Substitutions in a minibinder against UspA

The target is UspA from Rhodobacterales, with this sequence: MFNNITIGIDGSDHCWRALVIACDLAQRYTAQVHIIHVPEIPPSAMAMGVGAIDVPVDMEQIMRAGQAIMADAATRAREHGIEPSSQIVRLGIPSTEIIQVVESTGSDLVVTGRRGRGGVASLLLGSTSQKIAHDAPCACLTVK

The starting binder has this sequence: QRYIIELVWPYPIGEGELARLMMYMEIDEEDEPDIGARVARMMEEGAALAERKRAKAKKKKRQ

Modelled complex:
Amino acid sequence: MFNNITIGIDGSDHCWRALVIACDLAQRYTAQVHIIHVPEIPPSAMAMGVGAIDVPVDMEQIMRAGQAIMADAATRAREHGIEPSSQIVRLGIPSTEIIQVVESTGSDLVVTGRRGRGGVASLLLGSTSQKIAHDAPCACLTVK
Amino acid sequence: QRYIIELVWPYPIGEGELARLMMYMEIDEEDEPDIGARVARMMEEGAALAERKRAKAKKKKRQ
Repeated sequence: MFNNITIGIDGSDHCWRALVIACDLAQRYTAQVHIIHVPEIPPSAMAMGVGAIDVPVDMEQIMRAGQAIMADAATRAREHGIEPSSQIVRLGIPSTEIIQVVESTGSDLVVTGRRGRGGVASLLLGSTSQKIAHDAPCACLTVK
Repeated sequence: QRYIIELVWPYPIGEGELARLMMYMEIDEEDEPDIGARVARMMEEGAALAERKRAKAKKKKRQ
């Protein structure tokens, strides 16, 4: 049923539950697994409309931390019997970059974890998982 | 611990448009020894239902 599964991770505890489910599905369907992580950049650096205040951002440190998260993800995937076909750390808007990986890998499933914050605000603000579910060209599984 | 699983399955309805089938379930880890199998069953149900809706949309377009 599935040949390529993309799993989006952010290093939170909720993303590991999603990763385990994605690995189990990949074993059941003999699918390749592609792991993507999009590191967070401080909101002031992302031009949130807060003004013209520039805050120095150490992009090398952000990428090193993101690659450490990816190494952890790959270790966890291997513990669940999956050798990732791709391990992608990419800067940008998480939903946009994840959908781009889905397209470039020909993924027929995308799996994400959703942080349980409670309340309606995350739904109204169009969380990363909601935006992926709305825009992705393939099946989207969200694990909360 | 409880899992909340949401599935969104796109299917074509003609003219390059996609409709989206939405499914969800809650799973208590205490009550479900194989969460992966349960999720796989949900995925298979979604695929079958999306195919039925795709086929129905095709018939309607021909008429």

All structures and binding outcomes here come from computational prediction, not from measurement.

Is the R20L+A37Y mutant worth pursuing for binding? No, it is predicted to bind far worse than the starting design, which remains the template, meaning the best design so far. The binder's Arg20, on its second strand, rests against target His134 and hydrogen bonds to its backbone. A leucine side chain cannot make that bond and only grazes target Ala133. In the binder's helix, Tyr37 makes as little contact as alanine did. Losing the arginine is the likelier cause, though the pairing prevents a firm assignment.

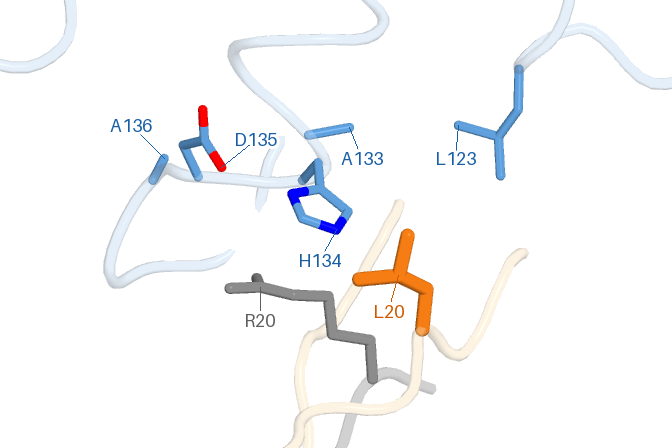
R20L near target Ala133, His134 and Ala136, with the old side chain gray, the new one orange and target residues blue. Throughout, dashed lines are the polar contacts of just the one model drawn; the discussion ignores those that don't recur across predictions.

How does Y3N+E6D affect binding to the target? Unfavourably: predicted binding suffers, and the template stays. On the binder's first strand, Tyr3 lies against target Arg17 and Ile21, whereas the smaller Asn3 hardly reaches the target. Binder Asp6 keeps the backbone pairing with target Thr142 and adds a salt bridge to target Lys144, so the missing aromatic ring seems the more probable cost.

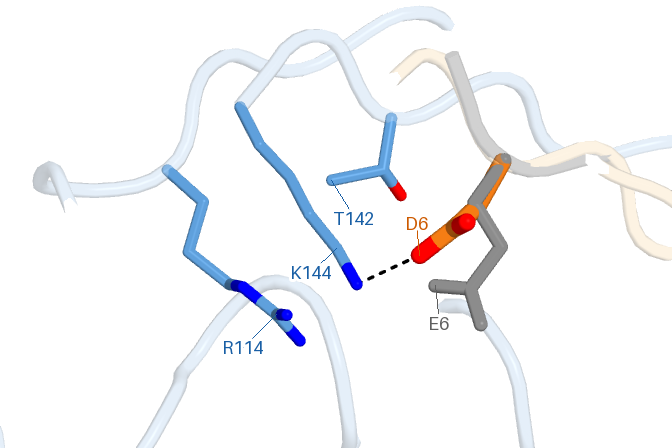
E6D with target Arg114, Thr142 and Lys144.

What does Y3L+L7K do to complex formation? It is predicted to be strongly disfavoured, and the mutant is dropped. No reliable bound arrangement emerges, so there are no new contacts to read. In the template, binder Leu7 touches target Leu141. Putting a charged lysine against that nonpolar side chain may be costly, as may removing the ring of binder Tyr3.

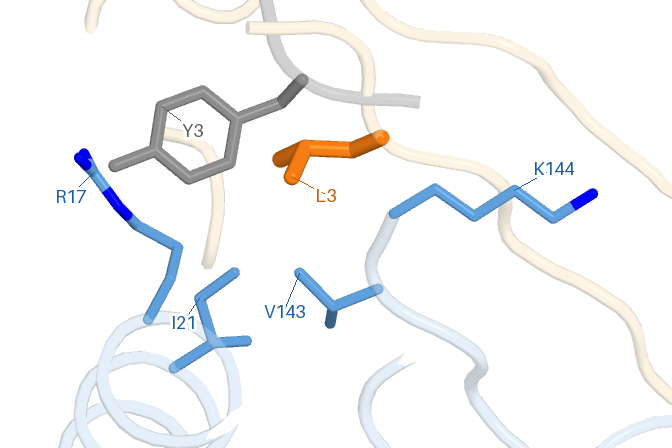
Y3L with target Arg17, Ile21, Val143 and Lys144.

Does V8Y+R20Q weaken or strengthen binding? It weakens predicted binding, so neither substitution is kept. Binder Tyr8 preserves the valine's contact with target Ala133 and its backbone pairing with target Cys140. Binder Gln20 hydrogen bonds to the backbone of Ala133 but gives up the arginine's hold on target His134. A shorter, neutral donor may be only a partial replacement.

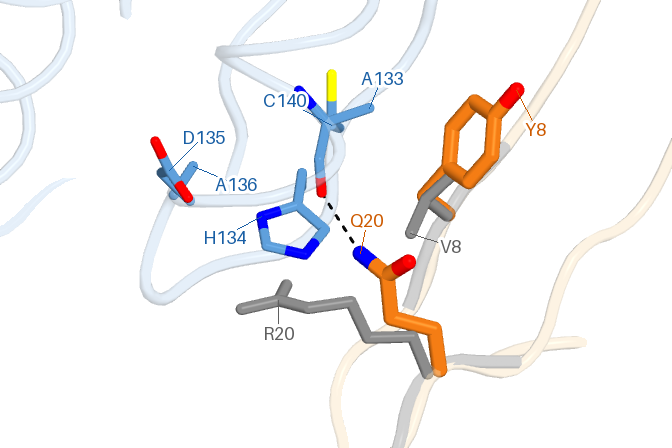
V8Y+R20Q with target Ala133, His134 and Cys140.

Is R2D+P10L harmful or helpful to the complex? Harmful, by the prediction, and the template stands. These positions flank the binder's first strand. Asp2 loses the backbone hydrogen bond that Arg2 made to target Arg17, while Leu10 keeps the proline's contact with target Cys138 and also reaches target Pro137. Binder Val39 loses touch with target Leu141, which suggests a disturbance beyond the substituted sites.

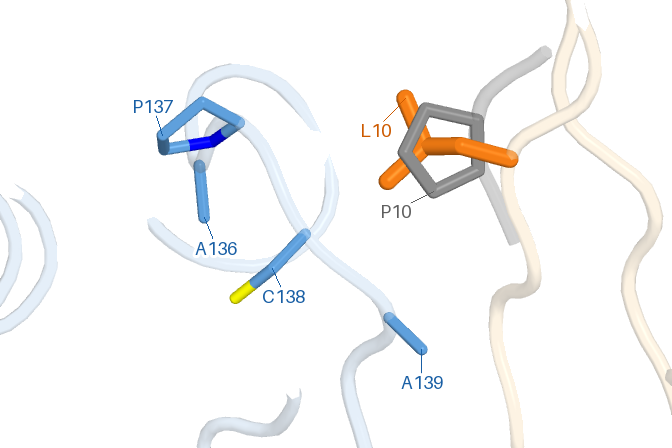
P10L with target Pro137, Cys138 and Ala139.

Is D34S+V39F worth pursuing? No, it is expected to bind far worse and is set aside. Asp34, in a binder loop, forms a salt bridge with target Arg28 while sitting near the like charge of target Asp24; serine makes no lasting contact. On the binder's helix, Val39 nestles among target Ile21, Leu25 and Leu141, but phenylalanine misses Leu141. The lost charge pair and a poorly fitting ring could both contribute.

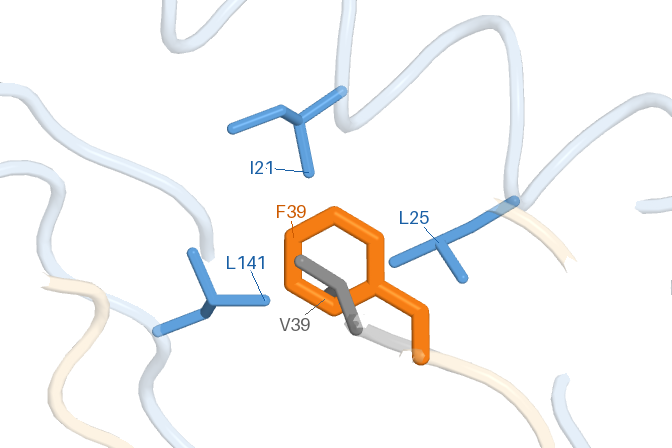
V39F with target Ile21, Leu25 and Leu141.

What is the effect of R20L+V39L on binding? Very unfavourable: predicted binding drops sharply, and the template is unchanged. The mutant cannot be placed on the target with confidence, so any explanation rests on the old contacts. Binder Leu20 lacks the donor groups that reach the backbone of target His134, and binder Leu39 may crowd the nonpolar patch that valine fits.

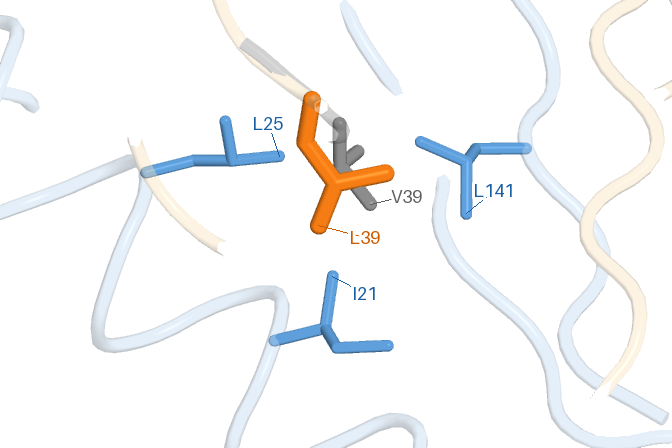
V39L with target Ile21, Leu25 and Leu141.

How does complex formation fare with I4Q+D34Y? It is predicted to be disfavoured, and the mutant is discarded. Binder Gln4 retains both the backbone pairing and the packing that isoleucine had with target Lys144. Binder Tyr34, however, has no steady partner, and the salt bridge to target Arg28 is gone. This hints that the aspartate is useful despite its acidic neighbour on the target.

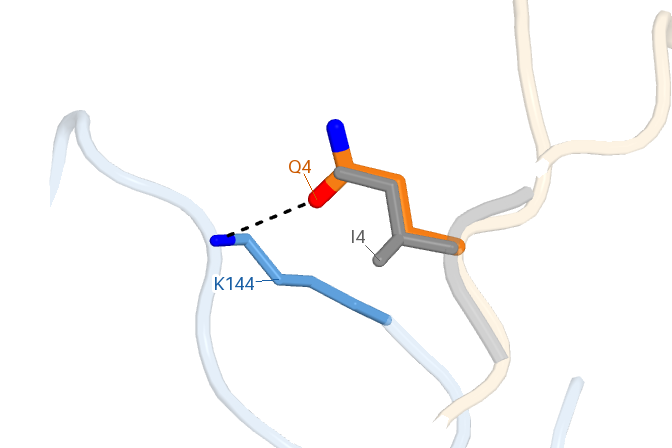
I4Q with target Lys144.

Does I4L+I5P weaken or strengthen binding? It weakens modelled binding, leaving the template in place. Binder Ile5 lies against target Leu141 and Val143, whereas proline only skims Leu141 and Thr142. Binder Leu4 still touches target Lys144 but no longer pairs with its backbone. Proline restricts backbone geometry and suits strands poorly, so it plausibly disrupts the pairing next door.

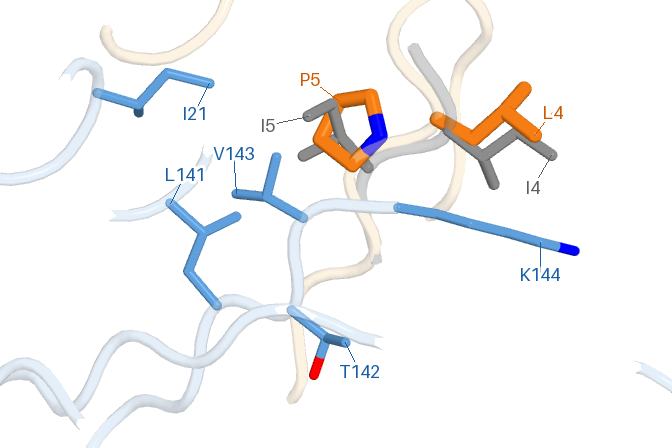
I4L+I5P with target Leu141, Thr142, Val143 and Lys144.

Is E32D+M43A harmful or helpful to the complex? Helpful: it is predicted to bind better and becomes the template. Binder loop position 32 has no stable contact with either acid in place. On the helix, Met43 touches target Phe2 and Leu109, while alanine reaches only Phe2. Contacts along the binder's first strand shift too, with Tyr3 trading target Ile21 for Val143 and Ile5 picking up Ile21. These mixed gains and losses do not clearly explain the improvement, and neither substitution can be credited alone.

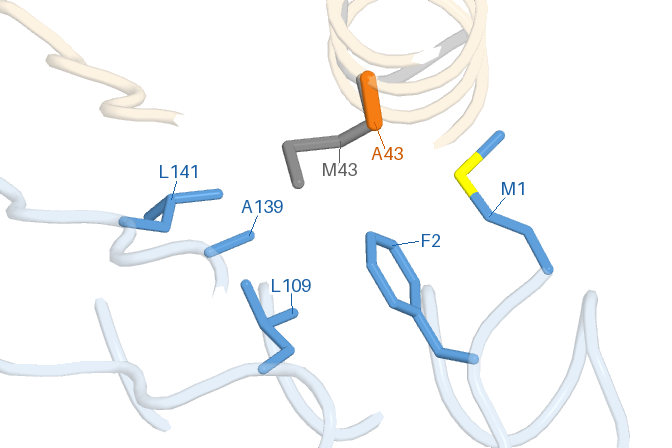
M43A with target Phe2, Leu109 and Leu141.

Does I5L+R20V merit pursuing for binding? No, it is predicted to bind far worse than the new template and is rejected. Binder Leu5 touches target Val143 in place of Ile21 and Leu141. Binder Val20 loses all the arginine's contacts, including hydrogen bonds to the backbone of target His134 and Ala136. That fits the other losses involving position 20, though altered strand packing may add to the damage.

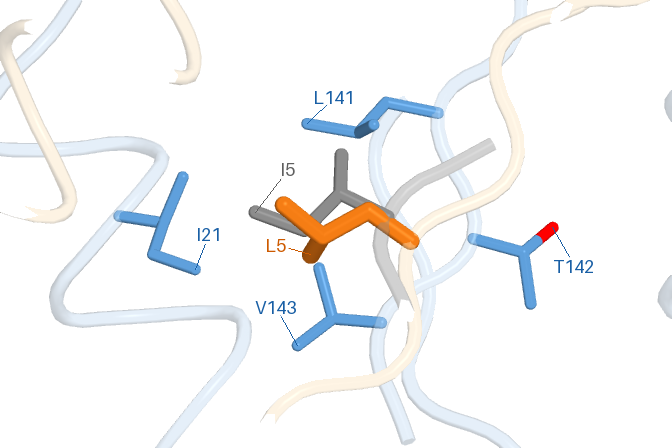
I5L with target Ile21, Leu141 and Val143.

How is binding affected by E6W+A40V? Very unfavourably: computed binding suffers greatly, and the template holds. Binder Glu6 has a salt bridge to target Lys144 in this template. Tryptophan keeps the backbone pairing with target Thr142 but exchanges that bridge for contact with target Leu125. On the helix, Ala40 touches target Arg28 and Tyr29, and valine retains only Arg28. The added bulk apparently fails to repay what is lost.

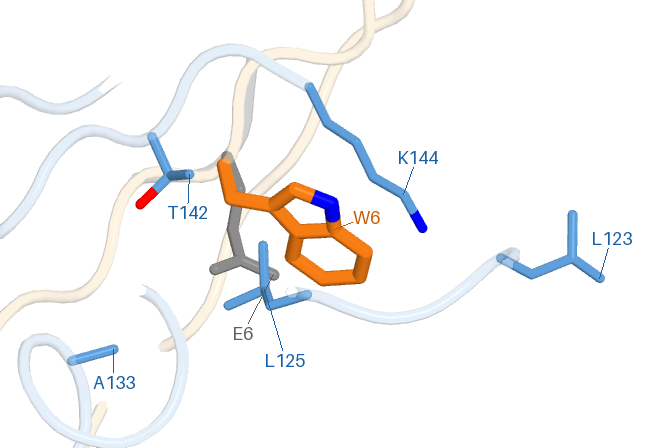
E6W with target Leu125, Thr142 and Lys144.

What happens to complex formation with I5V+R62N? It is predicted to be essentially unaffected, and the template is retained. Binder Val5 lets go of target Ile21 but still meets target Leu141. Like isoleucine, valine is nonpolar and branches next to the backbone, which may be why the strand tolerates it. Position 62, at the end of the binder's helix, has no steady contact before or after.

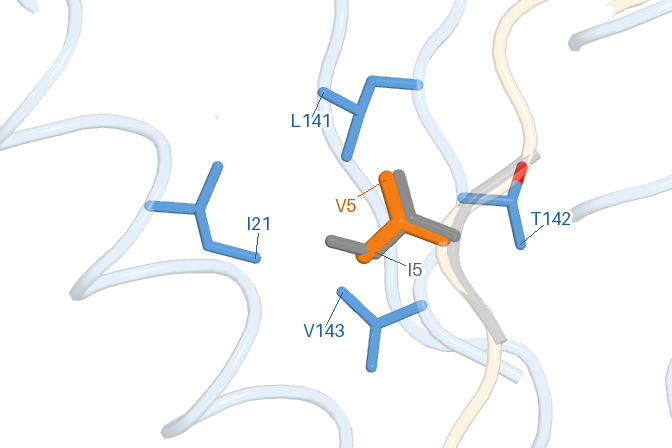
I5V with target Ile21, Leu141 and Val143.

Does A43L+K61R weaken or strengthen binding? It strengthens predicted binding, and this mutant becomes the template. Where binder Ala43 meets only target Phe2, leucine spans Phe2, Leu25 and Leu109. Binder Arg2 also regains its backbone hydrogen bond to target Arg17, and binder Tyr3 returns to target Ile21. Neither lysine nor arginine at binder position 61 engages the target steadily, so fuller nonpolar packing at 43 is the likely explanation, although it is not tested alone.

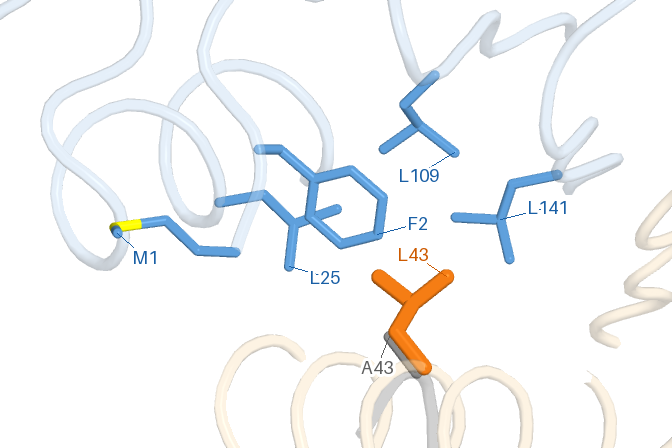
A43L with target Phe2, Leu25 and Leu109.

Does Y3P+E44Y harm or help the complex? It is predicted to do severe harm and is not carried forward. Binder Pro3 keeps the tyrosine's contact with target Arg17 but loses target Ile21, and the neighbouring Arg2 and Ile5 each lose a contact as well. On the helix, Tyr44 does not replace the hydrogen bond from Glu44 to target Tyr29. The cluster of losses around the proline suggests a distorted strand.

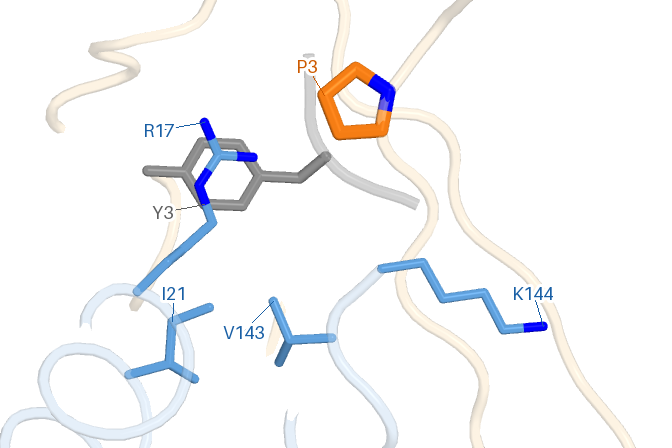
Y3P with target Arg17, Ile21 and Val143.

Is the I5D+G36E mutant worth pursuing? No, its predicted binding is far worse, and the template stays. Binder Asp5 gains a salt bridge to target Arg17 and a hydrogen bond to the backbone of target Lys144, but abandons target Leu141. On the helix, Gly36 only brushes the target, whereas glutamate presses against target Asp24. A charge in a nonpolar site and repulsion between acids probably outweigh the new polar bonds.

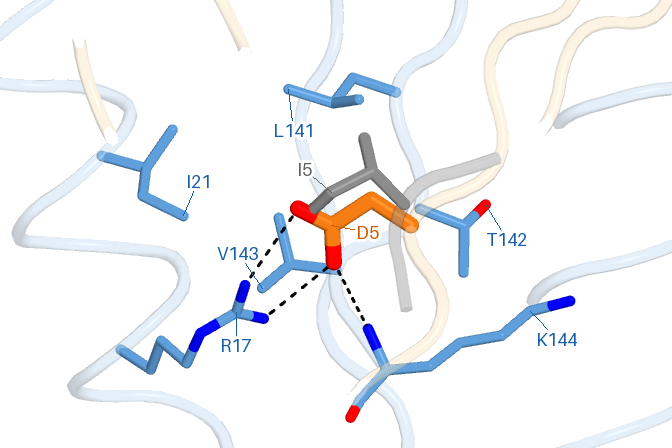
I5D with target Arg17, Leu141, Val143 and Lys144.

What effect does I5V+E44R have on binding? A neutral one: predicted binding is about the same, so the template is kept. Binder Val5 again holds target Leu141, this time giving up Val143. Binder Arg44 loses the hydrogen bond to target Tyr29 and only grazes target Met1. That bond therefore looks dispensable, which points toward the proline as the main problem in Y3P+E44Y.

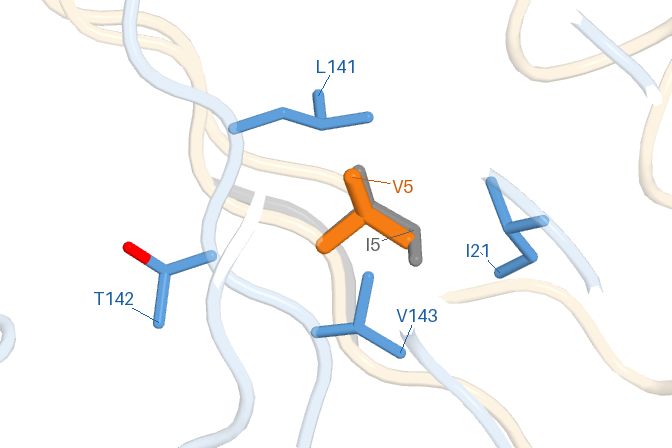
I5V with target Leu141, Thr142 and Val143.

The best design overall is the starting binder with E32D+M43L+K61R, position 43 having passed through alanine. It is predicted to bind far better than the start, with a confidently modelled interface. Its sequence is: QRYIIELVWPYPIGEGELARLMMYMEIDEEDDPDIGARVARMLEEGAALAERKRAKAKKKRRQ

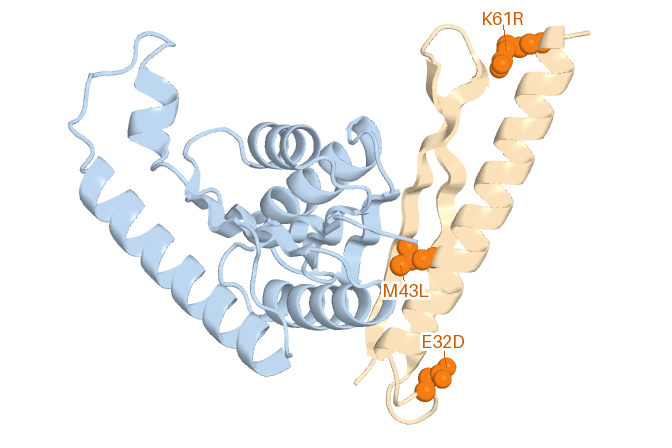
The whole final complex, with the target pale blue, the binder pale orange and the side chains of E32D+M43L+K61R as orange spheres.

For this target, the predictions favour a binder strand whose positions 4, 6 and 8 pair backbone to backbone with target Lys144, Thr142 and Cys140. Along that strand they favour tyrosine at 3 against target Arg17 and Ile21, isoleucine or valine at 5, and leucine at 7, with both 5 and 7 meeting target Leu141. The binder's helix completes the nonpolar surface, with a compact Val39 against target Ile21, Leu25 and Leu141, a small Ala40 beside target Tyr29, and Leu43 across target Phe2, Leu25 and Leu109.

The favoured polar anchors are binder Arg20, donating hydrogen bonds to the target backbone around His134, and binder Asp34, paired with target Arg28. Binder position 44 appears more forgiving. Because every mutant carries a pair of substitutions, these preferences are inferences. With that caution, the predictions argue against proline at binder positions 3 and 5, charges at 5 and 7, an acid at 36 facing target Asp24, larger side chains at 39 and 40, and the removal of either polar anchor.